# Substitutions in a nanobody designed against a pterin pyrophosphokinase

Target, 2-amino-4-hydroxy-6-hydroxymethyldihydropteridine pyrophosphokinase: MNRVWLAVGSNLAAPLLQVQAALDALAKLPQTRLVATSSFWRTPPYGPADQPDYLNAAVALDSELTPEALLNHTQRIELEQGRVRKDHRWGPRTLDLDIMLFGNQTLNTPRLIVPHYDIHNRAFMLVPLLEIAPDITFPDGRRASDMLARLDSGAIQPW

Starting binder, a 117-residue nanobody: QVQLQESGGGLVQPGGSLRLSCAASGSTDGIGDMGWYRQAPGKQRELVAAIDEGGGANYADSVKGRFTISRDNAKNTVYLQMNSLKPEDTAVYYCTAIHARTGADYWGQGTQVTVSS

The site centered on a target helix bearing Leu16, Leu17, Gln20, Ala21, Asp24 and Lys28, and on the preceding loop at Ala13 and Ala14. Target Phe40 and Trp159 lay nearby. The binder met this surface with all three CDRs and part of its framework. Residues were numbered sequentially along each chain, not by an antibody scheme.

All structures and binding effects were predicted and may be mistaken. Each mutant was built on, and compared with, the best design so far, called the incumbent.

## 1. Alanine 100 to arginine

Binder Ala100, in CDR3, grazed target Leu16, Phe40 and Trp159. Relative to the incumbent, the arginine mutant was predicted to bind about the same, and it was not kept. Arginine made only faint contact with target Leu16 and Trp159, suggesting that its length and charge found little use there.

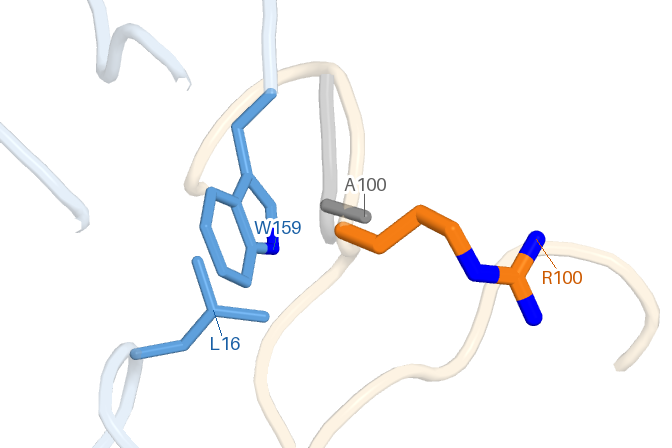
Alanine 100 to arginine beside target Leu16 and Trp159, with the old side chain gray, the new one orange and target residues blue. These views use one predicted model apiece and draw its polar contacts as dashes; only those that persist from model to model count as bonds in the text.

## 2. Glycine 56 to valine

Binder Gly56, in CDR2, lightly touched target Ala13 and Ala14. Versus the incumbent, the valine mutant was predicted to bind far worse and was discarded. No reliable complex emerged. A branched side chain may have crowded the target loop or strained a backbone shape that glycine adopts easily.

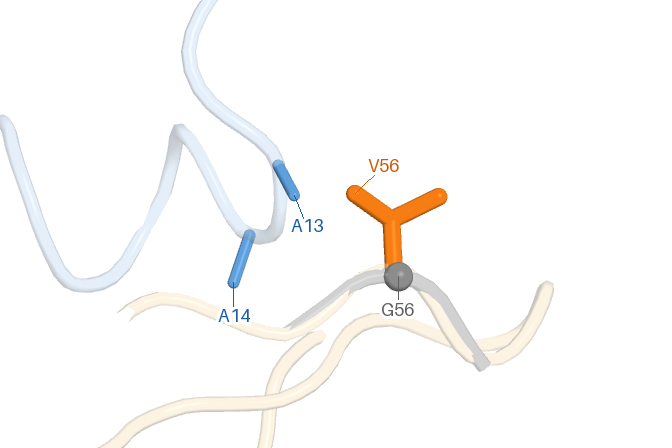
Glycine 56 to valine, overlaid on the earlier pose, with target Ala13 and Ala14.

## 3. Aspartate 33 to asparagine and threonine 96 to serine

Binder Asp33, in CDR1, lay against target Ala14, Leu16 and Leu17 and hydrogen-bonded to the backbone of both leucines. Binder Thr96, in CDR3, rested on target Leu17. Introducing asparagine and serine greatly decreased predicted affinity, and the incumbent stayed.

The mutant had no dependable pose. Exposed backbone NH groups at the start of a helix suit a carboxylate, so neutral asparagine may have held them less well. Serine also lacked threonine's methyl group, and the two effects could not be separated.

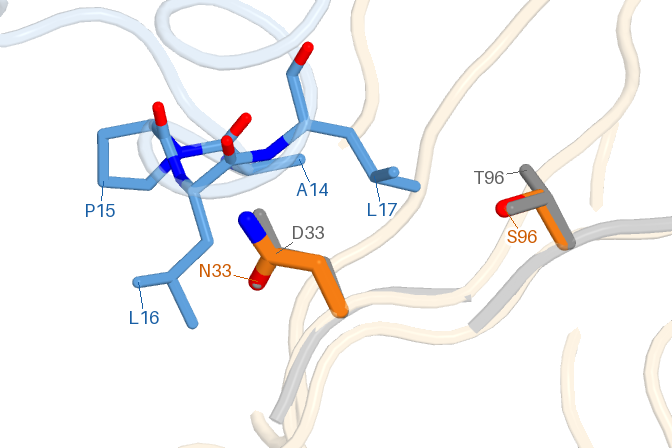
Aspartate 33 to asparagine and threonine 96 to serine, overlaid on the earlier pose, with target Ala14, Pro15, Leu16 and Leu17.

## 4. Glycine 56 to phenylalanine and aspartate 105 to glutamate

Binder Gly56 skimmed target Ala13 and Ala14, while binder Asp105, in CDR3, just reached target Gln20. The prediction for this pair was much weaker binding, and neither substitution was retained. The mutant could not be placed with confidence. Given the valine result, bulk at position 56 was the likelier cause, although glutamate was not tested alone.

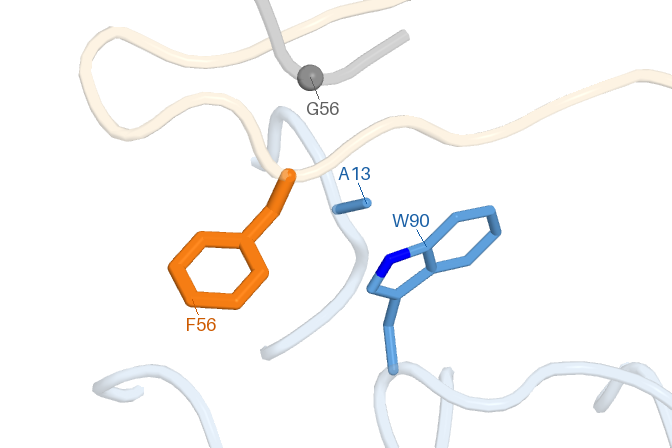
Glycine 56 to phenylalanine, with target Ala13 and Trp90.

## 5. Aspartate 33 to glutamate, glycine 56 to asparagine and aspartate 105 to leucine

Binder Asp33 hydrogen-bonded to the backbone of target Leu16 and Leu17. Binder Gly56 and Asp105 had only marginal contacts, with the target loop and Gln20 respectively. The triple substitution boosted predicted affinity, and the mutant became the incumbent.

Glu33 preserved both backbone bonds, Asn56 leaned on target Ala13, and Leu105 settled against target Gln20. Binder Asn58 reached target Leu12 and took up a hydrogen bond to the Ala14 backbone, while binder Asp52 lost one. Added packing with the carboxylate intact may explain the gain, but no single substitution could be credited.

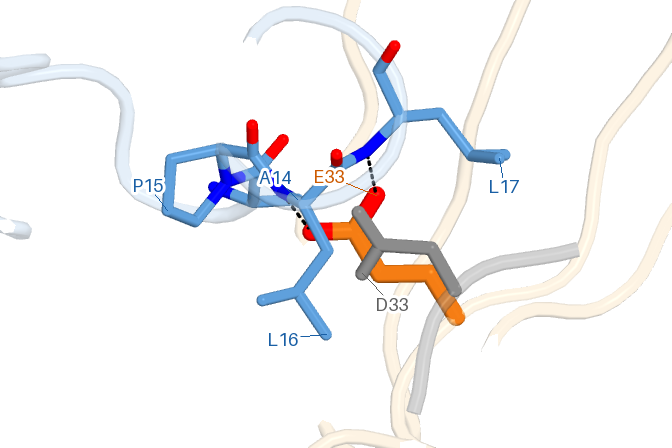
Aspartate 33 to glutamate, with target Ala14, Pro15, Leu16 and Leu17.

## 6. Methionine 34 to leucine and aspartate 52 to serine

Binder Met34, in CDR1, brushed target Leu17, and binder Asp52, in CDR2, sat against target Ala14. Relative to the incumbent, the double mutant was predicted to bind better, and both substitutions were carried forward.

The new residues kept the same contacts, but others appeared: binder Glu33 with target Pro15, Leu47 with target Gln18, and Asn58 with target Ala14. Replacing an acid that had lost its hydrogen bond with a smaller, neutral residue may have allowed a closer fit.

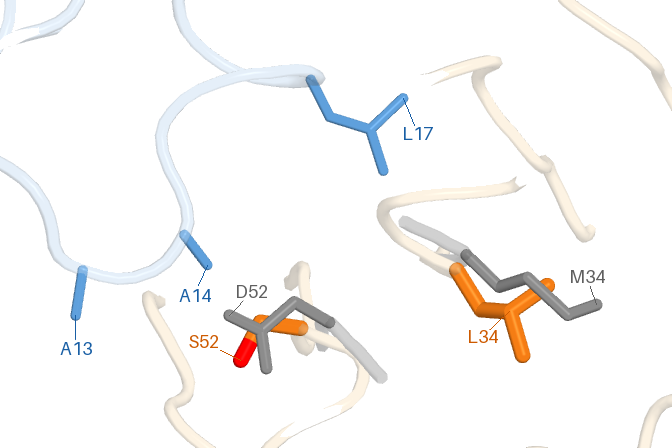
Aspartate 52 to serine and methionine 34 to leucine, with target Ala13, Ala14 and Leu17.

## 7. Glycine 54 to glutamate and glycine 103 to histidine

Binder Gly54, in CDR2, had no consistent target contact. Binder Gly103, in CDR3, lay at the fringe of target Gln20 and Phe40. Versus the incumbent, this mutant was expected to bind better and replaced it.

Glu54 remained clear of the target, whereas His103 nestled against target Leu16, Phe40 and Trp159. Covering this hydrophobic patch with a ring was the plausible source of the gain, though it was not isolated. Binder Gln44 and Leu47 gained contact with target Lys28 and Ala21, respectively, while packing against target Gln18 and Gln20 receded.

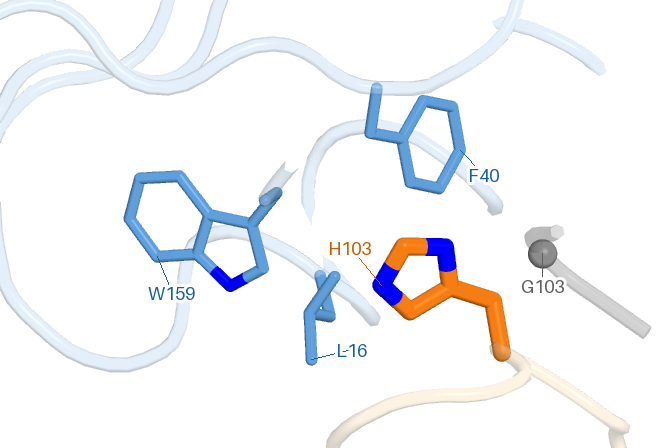
Glycine 103 to histidine, with target Leu16, Phe40 and Trp159.

## 8. Glutamate 33 to phenylalanine and tyrosine 59 to isoleucine

Binder Glu33 spanned target Ala14 to Leu17 and made the two backbone hydrogen bonds. Binder Tyr59, in CDR2, grazed target Arg83. Introducing phenylalanine and isoleucine left predicted affinity about unchanged, and the incumbent was retained.

The binder adopted a different pose, with Phe33 against target Trp41 and Pro158 and Ile59 lacking a steady partner. The tie therefore did not show that phenylalanine could do glutamate's job at the original site.

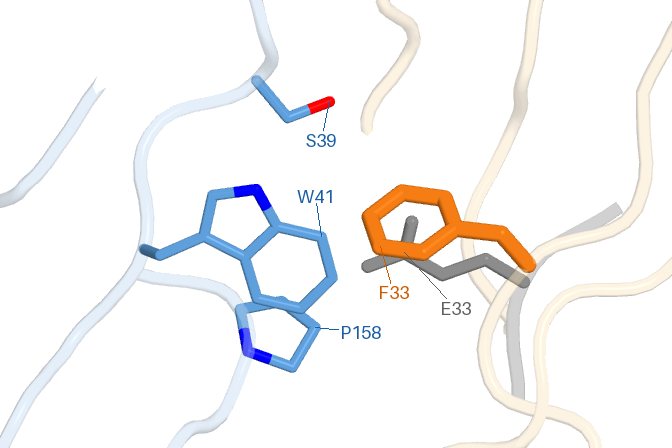
Glutamate 33 to phenylalanine, with the old binder overlaid on the new pose, beside target Ser39, Trp41 and Pro158.

## 9. Serine 52 to glycine and histidine 103 to aspartate

Binder Ser52 rested on target Ala14, and binder His103 covered target Leu16, Phe40 and Trp159. The computed effect of the pair was a large loss of binding, so it was dropped. No trustworthy pose was obtained. Aspartate would have put a charge against a hydrophobic patch, and glycine may have loosened CDR2; either could have contributed.

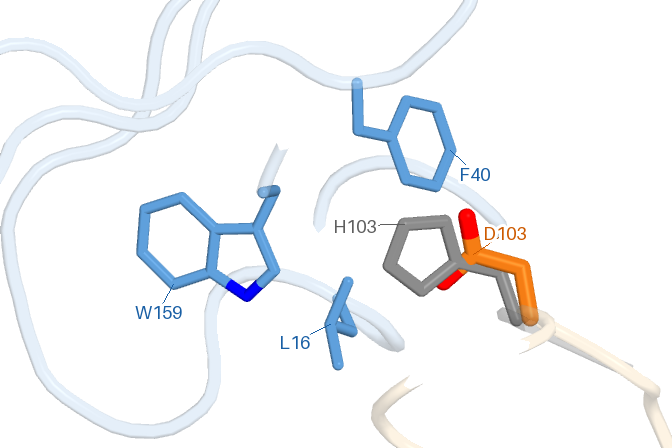
Histidine 103 to aspartate, overlaid on the earlier pose, with target Leu16, Phe40 and Trp159.

## 10. Glutamate 33 to arginine and leucine 34 to glutamate

Binder Glu33 was bonded to the start of the target helix, and binder Leu34 lightly touched target Leu17. These substitutions compromised predicted affinity and were not kept.

The pose changed: Arg33 hydrogen-bonded to target Ser39 and lay against Trp41, while Glu34 had no stable contact. Arginine could not accept hydrogen bonds from the helix backbone. Position 34 usually points into a nanobody's core, where a charge may also have been disruptive.

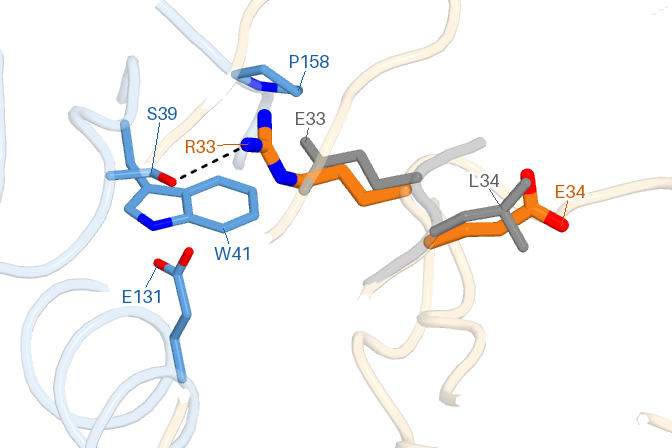
Glutamate 33 to arginine and leucine 34 to glutamate, with the old binder overlaid on the new pose, beside target Ser39, Trp41, Glu131 and Pro158.

## 11. Glycine 35 to phenylalanine and asparagine 58 to isoleucine

Binder Gly35, in CDR1, skimmed target Leu17, and binder Asn58, in CDR2, hydrogen-bonded to the backbone of target Ala14. Relative to the incumbent, the mutant was predicted to bind far worse and was set aside. It yielded no credible complex. Isoleucine could not make the side-chain hydrogen bond, and phenylalanine may have taken space needed by target Leu17.

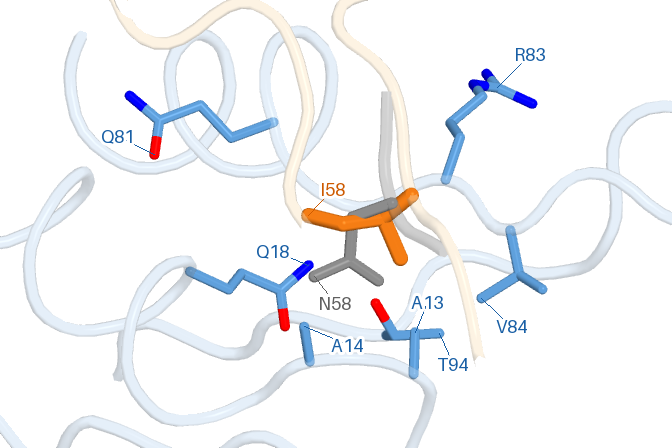
Asparagine 58 to isoleucine, overlaid on the earlier pose, with target Ala13, Ala14, Gln18, Gln81, Arg83, Val84 and Thr94.

## 12. Asparagine 56 to glycine

Binder Asn56 leaned on target Ala13. Versus the incumbent, the mutant with the original glycine restored was predicted to bind better, and it became the new incumbent.

Gly56 only brushed target Ala13 and Ala14, but binder Asn58 gained a hydrogen bond to the Ala13 backbone and binder Leu47 regained target Gln18. Removing the side chain probably let CDR2 sit more favorably against the loop. Asparagine may thus have been merely tolerated in mutant 5.

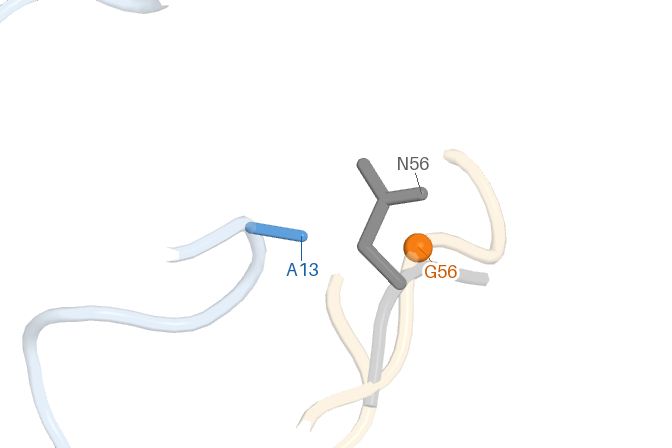
Asparagine 56 to glycine, with target Ala13.

## 13. Glycine 56 to asparagine and alanine 100 to threonine

Binder Gly56 lay just within reach of target Ala13 and Ala14, and binder Ala100 of target Leu16 and Trp159. Introducing asparagine and threonine sharply decreased predicted affinity, and the incumbent stayed.

Asn56 pressed on target Ala13 and Thr100 on target Trp159. However, binder Gln44, Thr96 and His103 lost their packing with target Lys28, Leu17 and Leu16, respectively. Asparagine undid the preceding gain, and branched threonine may have added to the cost by displacing CDR3.

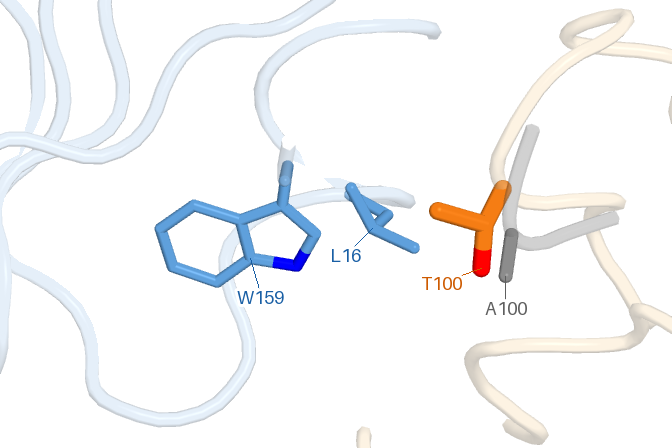
Alanine 100 to threonine, with the old binder overlaid on the new pose, beside target Leu16 and Trp159.

## 14. Leucine 34 to arginine and serine 52 to proline

Binder Leu34 grazed target Leu17, and binder Ser52 sat against target Ala14. The prediction for the pair was much weaker binding, and it was discarded. The complex could not be modeled reliably. An inward-facing charge at 34 or a backbone constraint at 52 could have distorted the binding surface.

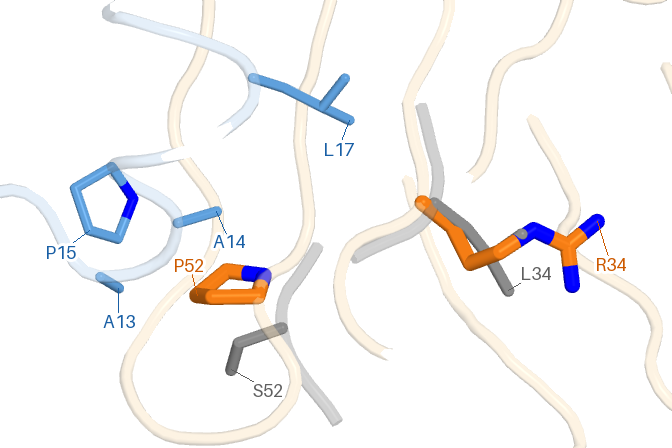
Serine 52 to proline and leucine 34 to arginine, overlaid on the earlier pose, with target Ala13, Ala14, Pro15 and Leu17.

## 15. Glutamate 33 to aspartate, alanine 100 to serine and leucine 105 to aspartate

Binder Glu33 bonded to the backbone of target Leu16 and Leu17. Binder Ala100 lightly touched target Leu16 and Trp159, and binder Leu105 did the same with target Leu17 and Gln20. The three substitutions severely compromised predicted affinity and were not retained.

The pose shifted, and Asp33 kept only the backbone bond to target Leu16. Ser100 stayed peripheral, Asp105 had no steady contact, and binder Gln44, Leu47 and Ala50 lost packing along the target helix. Aspartate had made both bonds in the starting design, so its shorter reach may have mattered only in this altered setting.

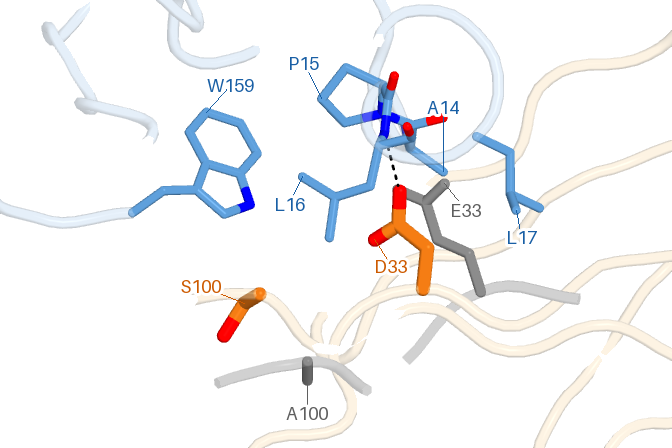
Glutamate 33 to aspartate and alanine 100 to serine, with target Ala14, Pro15, Leu16, Leu17 and Trp159.

## 16. Leucine 34 to methionine and tyrosine 59 to asparagine

Binder Leu34 brushed target Leu17, and binder Tyr59 brushed target Gly82. Relative to the incumbent, the mutant was predicted to bind about the same and was not adopted. Met34 kept the faint contact, while Asn59 had no consistent one. Either hydrophobic residue seemed adequate at 34, which pointed tentatively to Ser52 as the useful substitution in mutant 6.

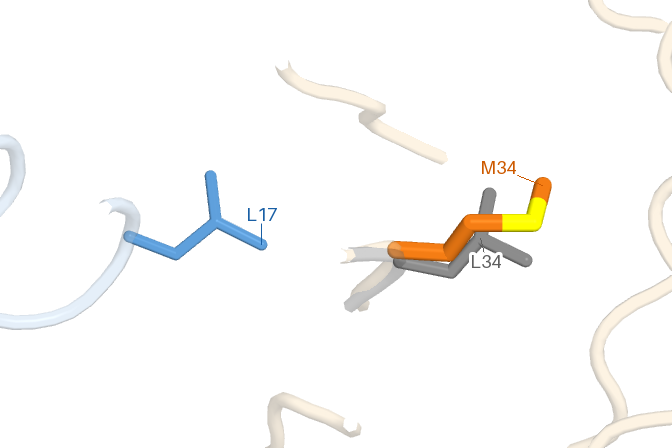
Leucine 34 to methionine, with target Leu17.

## The final design and what the target favored

Mutant 12 was the best design overall: QVQLQESGGGLVQPGGSLRLSCAASGSTDGIGELGWYRQAPGKQRELVAAISEEGGANYADSVKGRFTISRDNAKNTVYLQMNSLKPEDTAVYYCTAIHARTHALYWGQGTQVTVSS

It differed from the start at Glu33, Leu34, Ser52, Glu54, His103 and Leu105. It was predicted to bind far better than the starting nanobody, and its interface was modeled with confidence.

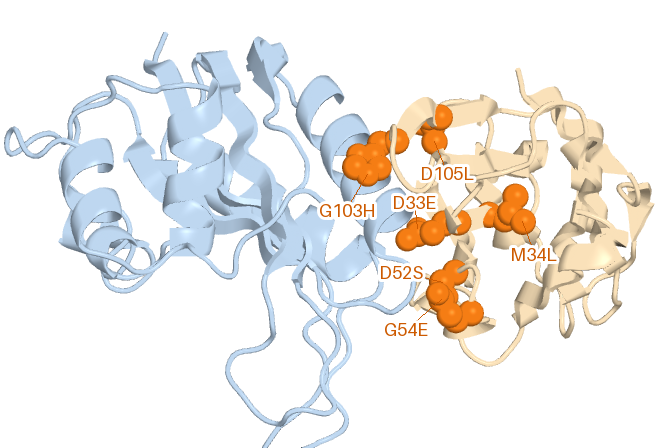
The whole final complex, with the target pale blue, the binder pale orange and the side chains that differ from the start as orange spheres.

In this pose, the predictions favored an acid at binder position 33, glutamate in the best design, bonded to the backbone of target Leu16 and Leu17. Along the target's Ala13 and Ala14 loop, they favored glycine at binder position 56, a small serine at 52 and a hydrogen-bonding asparagine at 58.

Binder Leu47, Ala50, Thr96 and Ile98 surrounded target Leu17 with nonpolar surface, and the ring of binder His103 covered target Leu16, Phe40 and Trp159. Farther along the helix, binder Tyr37 bonded to the target Ala21 backbone, and binder Arg45 formed a salt bridge with target Asp24 despite lying near the like-charged Lys28. Binder positions 34 and 105 appeared to suit hydrophobic residues, while 100 gained nothing evident from outgrowing alanine.

The predictions argued most directly against a side chain at binder position 56. With less certainty, because the substitutions came in combination, they also disfavored losing the acid at 33, charge at 34, bulk at 35, glycine or proline at 52, isoleucine at 58 and aspartate at 103.